The site on this RapZ C-terminal domain-containing protein from Kitasatospora mixes helix, strand and loop, with nonpolar side chains scattered among polar and charged ones. A binder must cover the oily patches while finding partners for the polar groups it takes out of water. Nothing here is measured: the structures and the effects on binding are all computed.

Target sequence: MRPTINIISLGLGHAPAPRTDVPVIDMRPFRDPHVTPDMRNRTALDDDITTHVLNTPGVREHLDAAVAEIVSYATGPGRHQDTITVVTACVGGRHRAPAAAWRIGALLSNKGWDVNVDHRDLHRPVIER

Starting minibinder, 87 residues: MKDKEYFKSFIKQLDQLSNTNVKLRVTVGDETVEMTREVVEKLKEVKEEVKEKGITDIEEVRKLLKEKFKDADDKKIDALLIIFLLL

The two are predicted to dock like this:
């Protein structure tokens, strides 16, 4: 029985801070898509956030390396764990971290792993009352 | 069409999942969506309709999601909308 992989995307600018006992896949070195303040009226069609992040130089290589490390741990030292938890992080938790978690999750699921993706800080900007 | 390559980078990965027993769950807030073949196909259909009709209003997208996911409550529809916007 393989471990379940839990991927939590979050913004380091938001509380609470990530747990110190889980690895953090840090997206801060990569350019954030520039989002001007005038884009408050943006629609679903205007923003392909995940594609912009994944097309940033170095990102796909960074995430491929993360997947390889997760698989290596999950098939080696961590193979008897019920779950393995990793964090993807950027400052705001709305762009780079969610895109990274989605990509890593899709790649692992495609390799046959059981995956949970939790976008911790994404829901607040989109859910308005 | 020219925009479908960008969709296909993520949708292609999801299509490969639909050829196996998909075990991908996505949580937003306190709602979890299991990304089954049915869910993926419905999301793809909404994406295509949004493109074809030039829909630019989030509330129109929400209405389409309600039509595709008739058994989902409002909380589940909100989670599906967030997932839709990420893709």
């Amino acid at each position: 029985m393989r471990p379940t992989i839990n991927i939590i995307s979050l913004g380091l600018g938001h509380a609470p801070a990530p747990r110190t006992d889980v690895p953090v896949i840090d997206m801060r070195p990569f350019r954030d898509p520039h989002v001007t303040p005038d884009m408050r009226n943006r629609t679903a069609l205007d923003d392909d956030i995940t594609t912009h992040v994944l097309n940033t130089p170095g990102v796909r290589e960074h995430l491929d390396a993360a997947v390889a490390e997760i698989v290596s741990y999950a098939t080696g030292p961590g193979r008897h764990q019920d779950t393995i938890t990793v964090v993807t992080a950027c400052v705001g938790g709305r762009h780079r971290a969610p895109a990274a978690a989605w990509r890593i999750g899709a790649l692992l699921s495609n390799k046959g792993w059981d995956v949970n993706v939790d976008h911790r800080d994404l829901h607040r900007p989109v859910i308005e009352r | 069409m020219k925009d479908k390559e960008y969709f296909k980078s993520f949708i292609k990965q999801l299509d490969q999942l639909s050829n196996t027993n998909v075990k991908l769950r996505v949580t937003v807030g306190d709602e979890t969506v299991e990304m089954t073949r049915e869910v993926v196909e419905k999301l793809k259909e909404v994406k295509e309709e949004v493109k074809e009709k030039g829909i630019t209003d989030i509330e129109e997208v929400r209405k389409l999601l309600k039509e595709k996911f008739k058994d989902a409550d409002d909380k589940k529809i909100d989670a599906l909308l967030i997932i839709f916007l990420l893709l």

Each design mutates the incumbent, the best binder so far.

## Design 1

In G29A+I82Y, the original glycine grazes target H123 from a loop, while the isoleucine in helix 4 rests on target L122. The predicted effect is improved binding. Both new side chains pack on target H123, Y82 keeps the L122 contact, and binder V28 gains target H119 and L122. Fuller coverage of this patch probably helps, and the design becomes the incumbent.

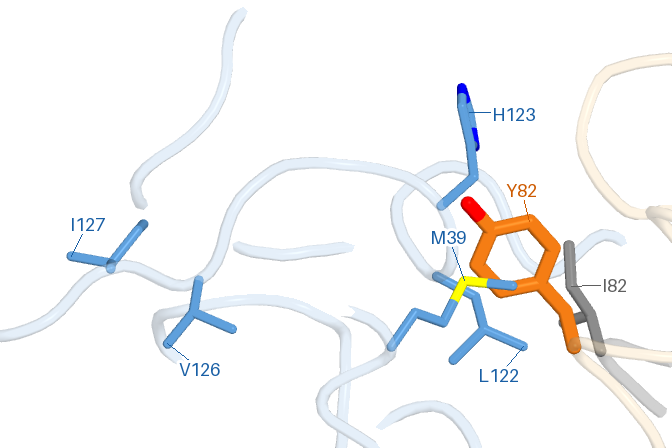
I82Y, with the old side chain gray, the new one orange, and target residues including M39, L122 and H123 blue. Only one of the repeated predictions is pictured each time, with dashes for its possible hydrogen bonds; the text follows the consensus of the predictions, so the two can differ.

## Design 2

S9E+F10Y+L17R+K23L alters helix 1 and the following loop. Binder S9 has no lasting partner, F10 touches target W102 and A106, L17 brushes target S109, and K23 meets target G112, D114 and V115. The modelled complex is stabilized, and all four mutations are kept. E9 and Y10 reach target N110, R17 and L23 pack on target G112, and binder Y6 gains target A106. The added packing may outweigh placing R17 near the like charge of target R2.

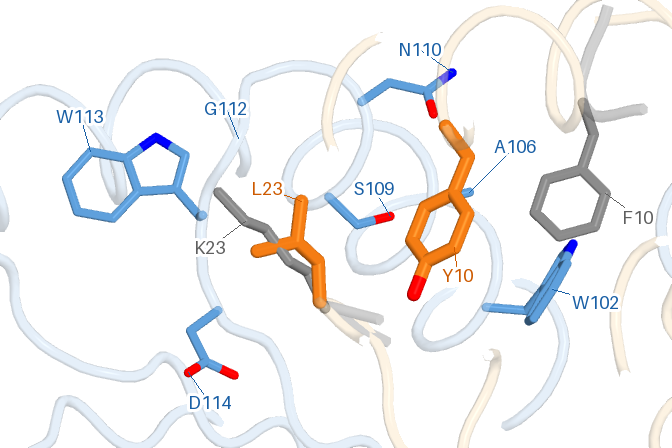
K23L and F10Y beside target W102, S109, N110 and G112.

## Design 3

L24Y+A29H+E59K+L85I replaces a strand leucine lying on target W102 and V115, along with residues touching target H123, R42 and M39, respectively. The computed verdict is much worse binding. Y24 makes broad contact around target G105, but K59 leaves target R42 and I85 moves to target P37. Charge repulsion or a crowded tyrosine could be responsible. Design 2 stays.

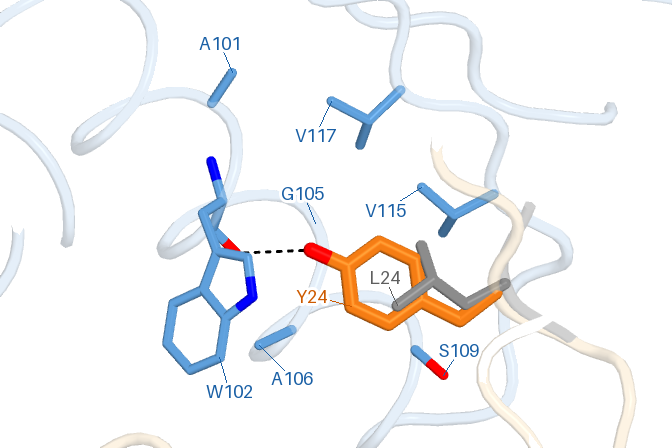
L24Y among target W102, G105, A106 and V115.

## Design 4

M35L+L85G changes a loop methionine skimming target W102 and the helix 4 leucine on target M39. Relative to the incumbent, predicted binding falls steeply. L35 packs on target W102, but the pose shifts and binder L23 loses its backbone bond to target V115. Glycine removes a nonpolar side chain and may also loosen the helix.

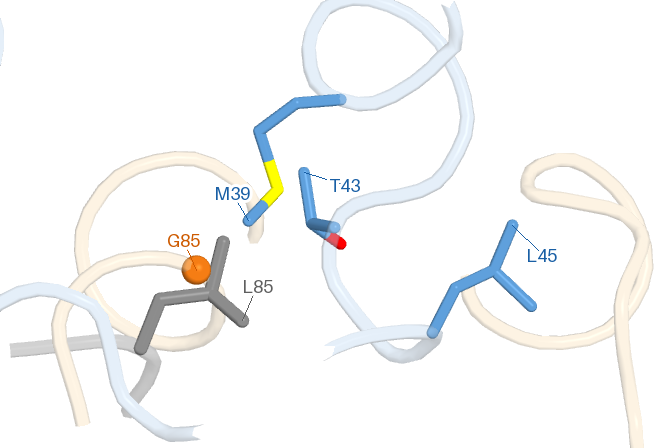
L85G near target M39, T43 and L45.

## Design 5

Y10N+Q13A+D57N+L86K replaces two helix 1 partners of target N110, a loop aspartate near target R42, and a leucine seated against target I49, P98 and H119. The complex is predicted to be strongly destabilized. K86 hydrogen-bonds to target T50 and lies on W102, abandoning the leucine's packing partners as the binder shifts. A charge probably suits that seat poorly, though the trimmed helix 1 side chains may also matter.

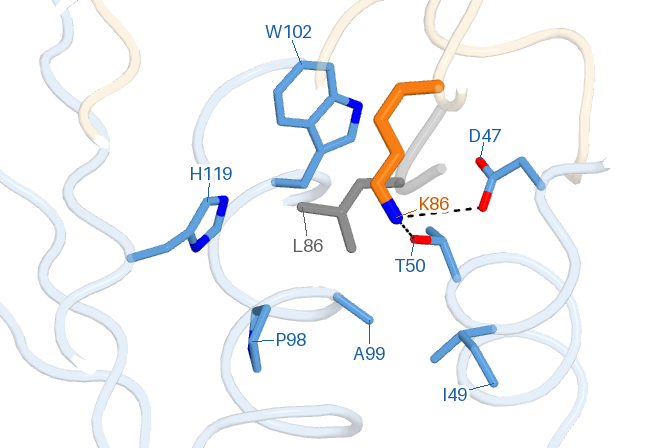
L86K with target I49, T50, P98, W102 and H119.

## Design 6

In Y6A+E59D+R62E+D78V, the old tyrosine packs on target A106 and the glutamate on target R42, while the other two only skirt target M39. The verdict on modelled binding: worsened. A6 meets target R103 and L107, and E62 forms a salt bridge with target R40. Apparently this does not repay the losses in helix 3, where D59 disengages and binder I58 leaves target M39.

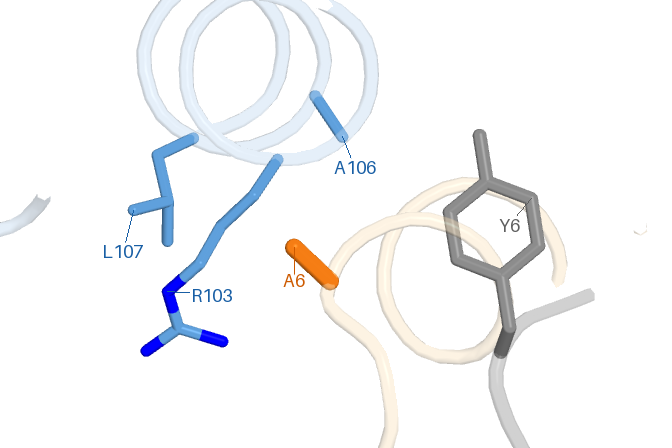
Y6A near target R103, A106 and L107, with the old binder laid onto the new pose.

## Design 7

K4F+V26I changes a loop lysine with no steady partner and a strand valine just within reach of target W102, V117 and H119. The pair does essentially nothing to predicted binding. I26 settles on target W102, perhaps too small a gain to matter, and F4 finds no partner. Design 2 remains the incumbent.

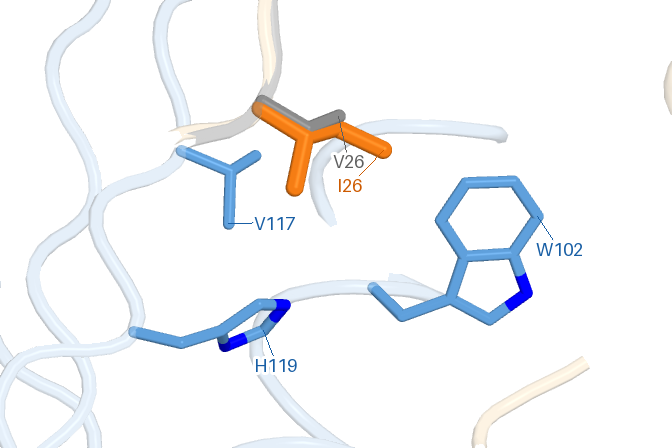
V26I facing target W102, V117 and H119.

## Design 8

Y6V+R25H+E59D+L86I alters, in order, contacts with target A106, D114, R42 and the I49/P98/H119 patch. The computed outcome is a far less stable complex. H25 keeps its backbone bonds but lacks the salt bridge to target D114, and I86 trades target I49 and P98 for L122. Lost charge and altered branching are both plausible causes.

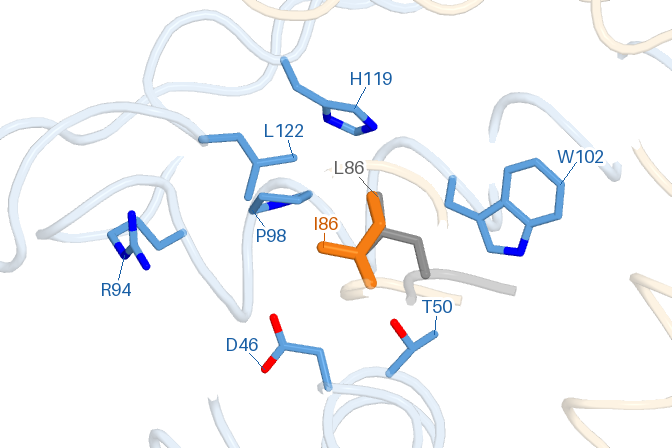
L86I amid target T50, P98, H119 and L122.

## Design 9

R25F+R62K+L85D replaces the strand arginine paired with target D114 and two neighbours of target M39, the leucine being in firmer contact. Binding is predicted to be much worse. The binder adopts a different pose, with F25 on target L12 and V24 and neither K62 nor D85 engaged. Removing a salt bridge while charging a nonpolar contact probably undermines the original arrangement.

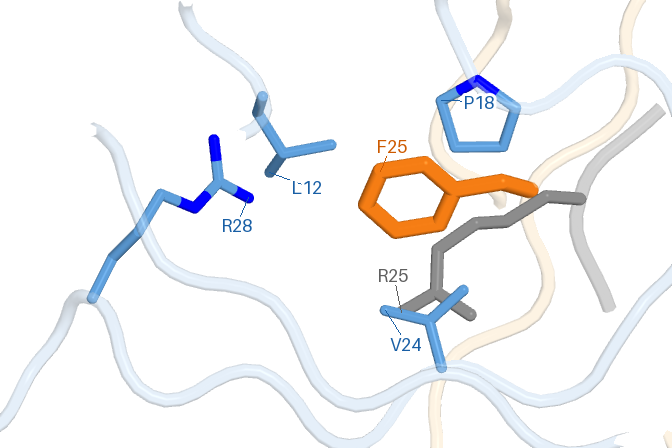
R25F near target L12, P18, V24 and R28, with the old binder laid onto the new pose.

## Design 10

T27V+D57E+L81I+Y82F changes a strand threonine on target D118, an aspartate near target R42 and L45, and two helix 4 residues on target M39. Its expected effect is to reduce binding. V27 preserves the strand pairing and F82 still covers target L122 and H123, but neither I81 nor F82 holds target M39, which may explain the decline.

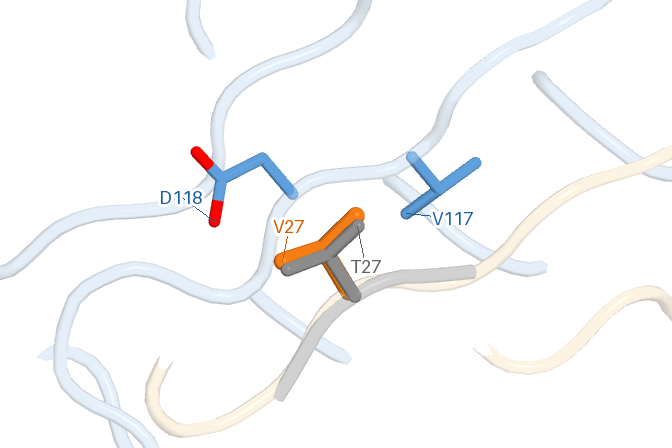
T27V alongside target V117 and D118.

## Design 11

M1Q+K4F+V26I repeats the mutations of design 7 and also replaces the terminal methionine, which lightly touches target R60 and R103. The predicted outcome is a more stable complex. F4 now engages target D48, binder E5 bonds to target T51, and binder Y6 moves onto target T51 and L54. Only M1Q separates this from design 7, yet Q1 has no steady contact, so it may act indirectly by letting the N-terminus resettle. This is the new incumbent.

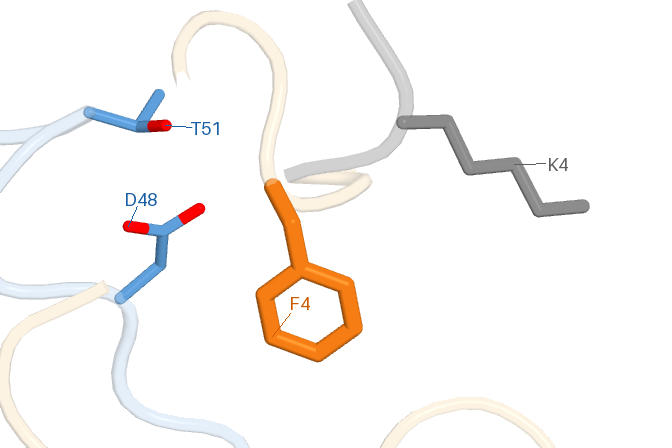
K4F beside target D48 and T51, with the old binder laid onto the new pose.

## Design 12

In L23I+A29M+E59M, the leucine rests on target S109 and G112, the alanine rests on target H123, and the glutamate is by now free. The computed verdict is weaker binding. M29 keeps its partner and M59 gains target R42, but I23 retains only its backbone bond. Branching close to the backbone may fit this loop less well.

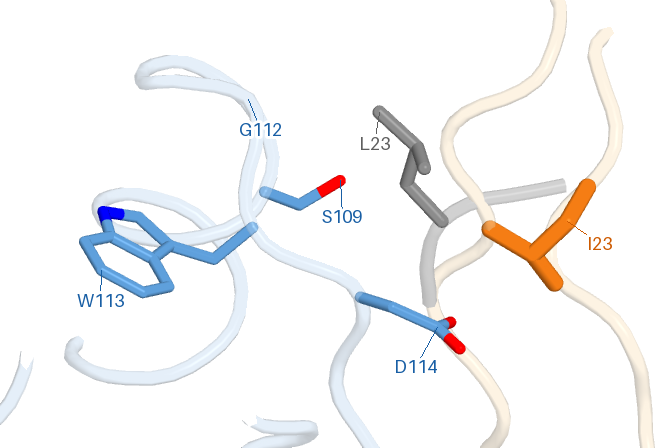
L23I near target S109, G112, W113 and D114.

## Design 13

Y6F+I26L+A29N+L86V removes a tyrosine hydrogen-bonded to target N55 and R60, changes neighbours of target W102 and H123, and shortens the leucine on target I49, P98 and H119. Modelled binding drops sharply. F6 makes neither hydrogen bond, and V86 loses target I49 and H119. These losses likely outweigh the closer packing of L26 on target W102 and V117.

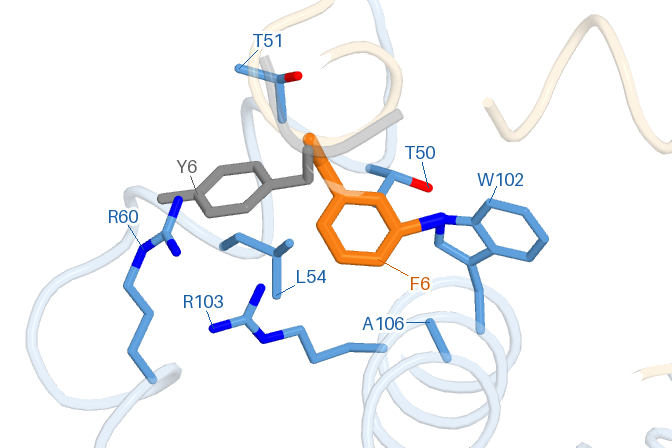
Y6F among target T51, L54, R60, W102 and R103.

## Design 14

F4D+Y6D+L23K+Y82L replaces the respective partners of target D48, the T51-to-R60 stretch, S109 and G112, and L122 and H123. The complex is predicted to lose stability. D6 forms salt bridges with target R60 and R103 but covers less surface, while D4 sits near the like charge of target D48. Repulsion and lost aromatic packing may cost more than the ion pairs return.

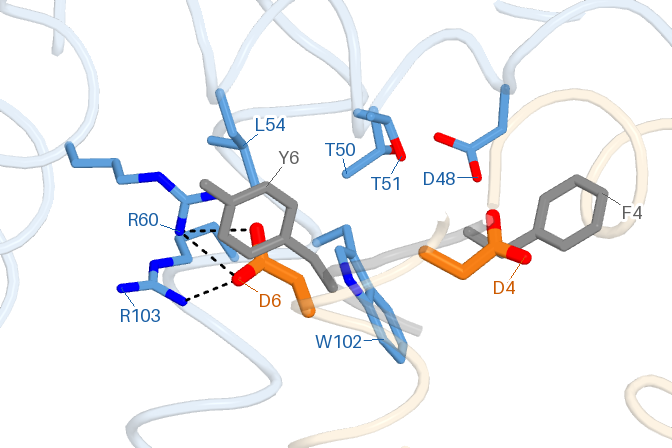
Y6D and F4D with target D48, T51, R60 and R103.

## Design 15

F4T+L86M exchanges the ring on target D48 and the leucine on target I49, P98 and H119. The verdict on predicted binding: greatly worsened. T4 disengages, and M86 keeps its bonds to target T50 but packs only on P98. Threonine seems too small for the first site, and unbranched methionine the less suitable shape for the second.

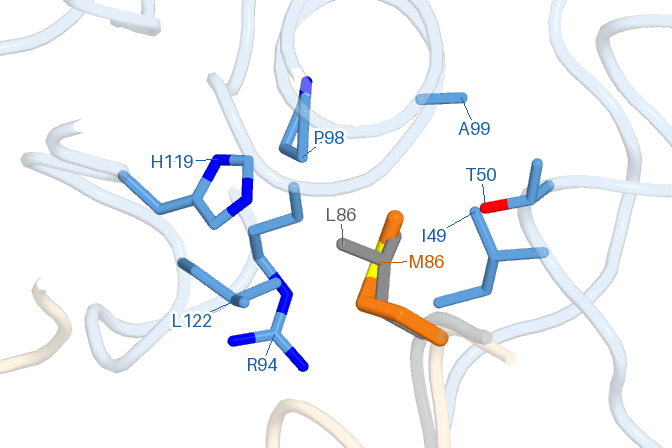
L86M beside target I49, T50, P98 and H119.

## Design 16

E5R+R25H changes a helix 1 glutamate bonded to target T51 and N55, and the arginine that holds target D114 and N116. The computed effect is a large reduction in binding. R5 approaches target R60, and H25 keeps only its backbone bonds. Both changes look electrostatically costly, one adding a repulsion and the other removing an attraction.

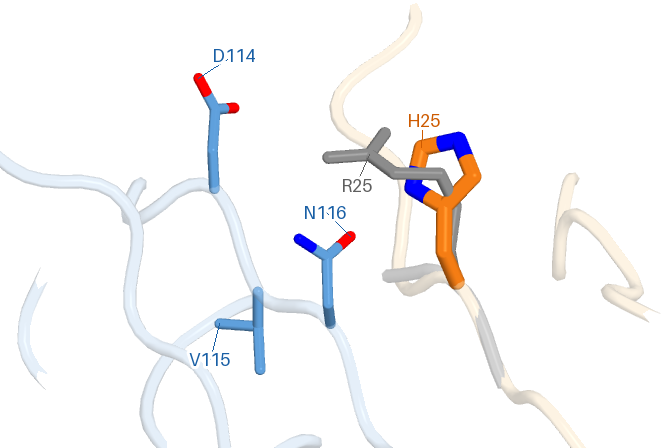
R25H opposite target D114, V115 and N116.

## Design 17

L81W+Y82T alters adjacent helix 4 residues, the first now unengaged and the second spanning target L122 and H123. The modelled complex is heavily destabilized. W81 finds no partner and T82 loses target H123, probably for lack of reach. Hydrogen bonds near the binder's N-terminus also vanish, which the local contacts do not explain.

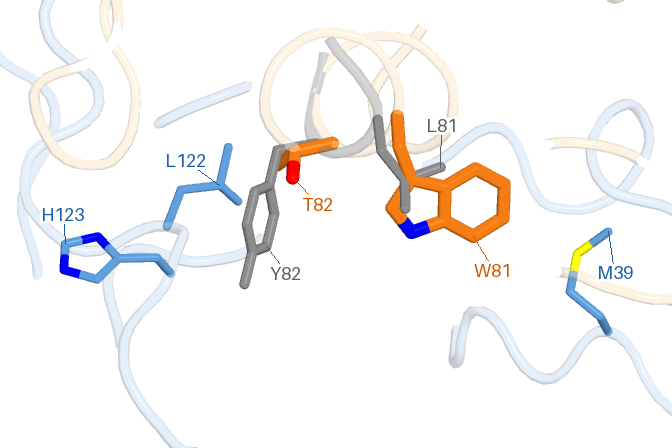
Y82T and L81W near target M39, L122 and H123.

## Design 18

I11L+L23F+R25H+L85G changes an isoleucine outside the interface and the partners of target G112, D114 and M39. The predicted verdict is far weaker binding. F23 loses the backbone bond to target V115, H25 lacks the salt bridge, and G85 gives up target M39. The damage is plausibly shared among these sites.

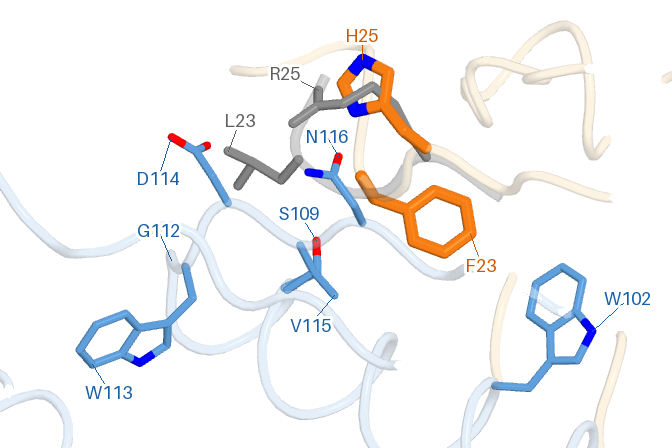
R25H and L23F with target S109, G112, D114, V115 and N116.

## What the target asks of a binder

Design 11 is the best overall and is predicted to bind far better than the start. It carries M1Q+K4F+S9E+F10Y+L17R+K23L+V26I+G29A+I82Y.

Final sequence: QKDFEYFKEYIKQLDQRSNTNVLLRITVADETVEMTREVVEKLKEVKEEVKEKGITDIEEVRKLLKEKFKDADDKKIDALLYIFLLL

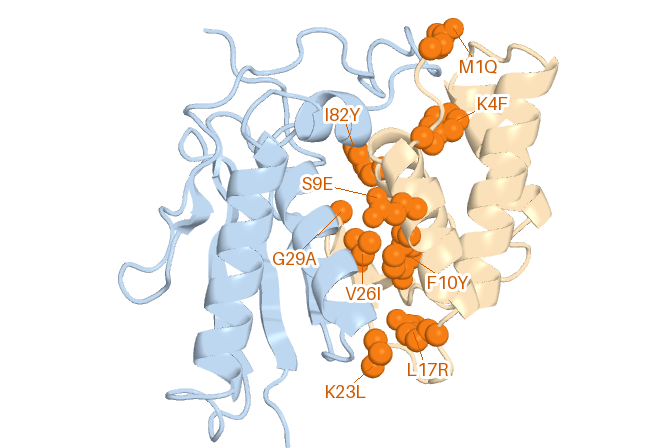
The final complex, with the target pale blue, the binder pale orange, and side chains that differ from the start as orange spheres.

The predictions favor a binder whose backbone pairs with target V115, V117 and H119, with leucine at position 23 and arginine at 25 to meet target D114. In helix 4 they favor tyrosine at 82 across target L122 and H123, leucine at 85 on target M39, and leucine at 86 against target I49, P98 and H119. Alanine suffices at 29. Near the N-terminus they favor phenylalanine at 4, glutamates at 5 and 9 facing target N55 and R103, and a tyrosine at 6 that both packs and hydrogen-bonds.

Because the mutations come in groups, these individual preferences are inferences. Still, every design that replaces binder R25, L85 or L86 has much weaker predicted binding, even when the substitute is chemically similar. The predictions also argue against shrinking binder Y6 or Y82, and against placing like charges beside target D48 or R60.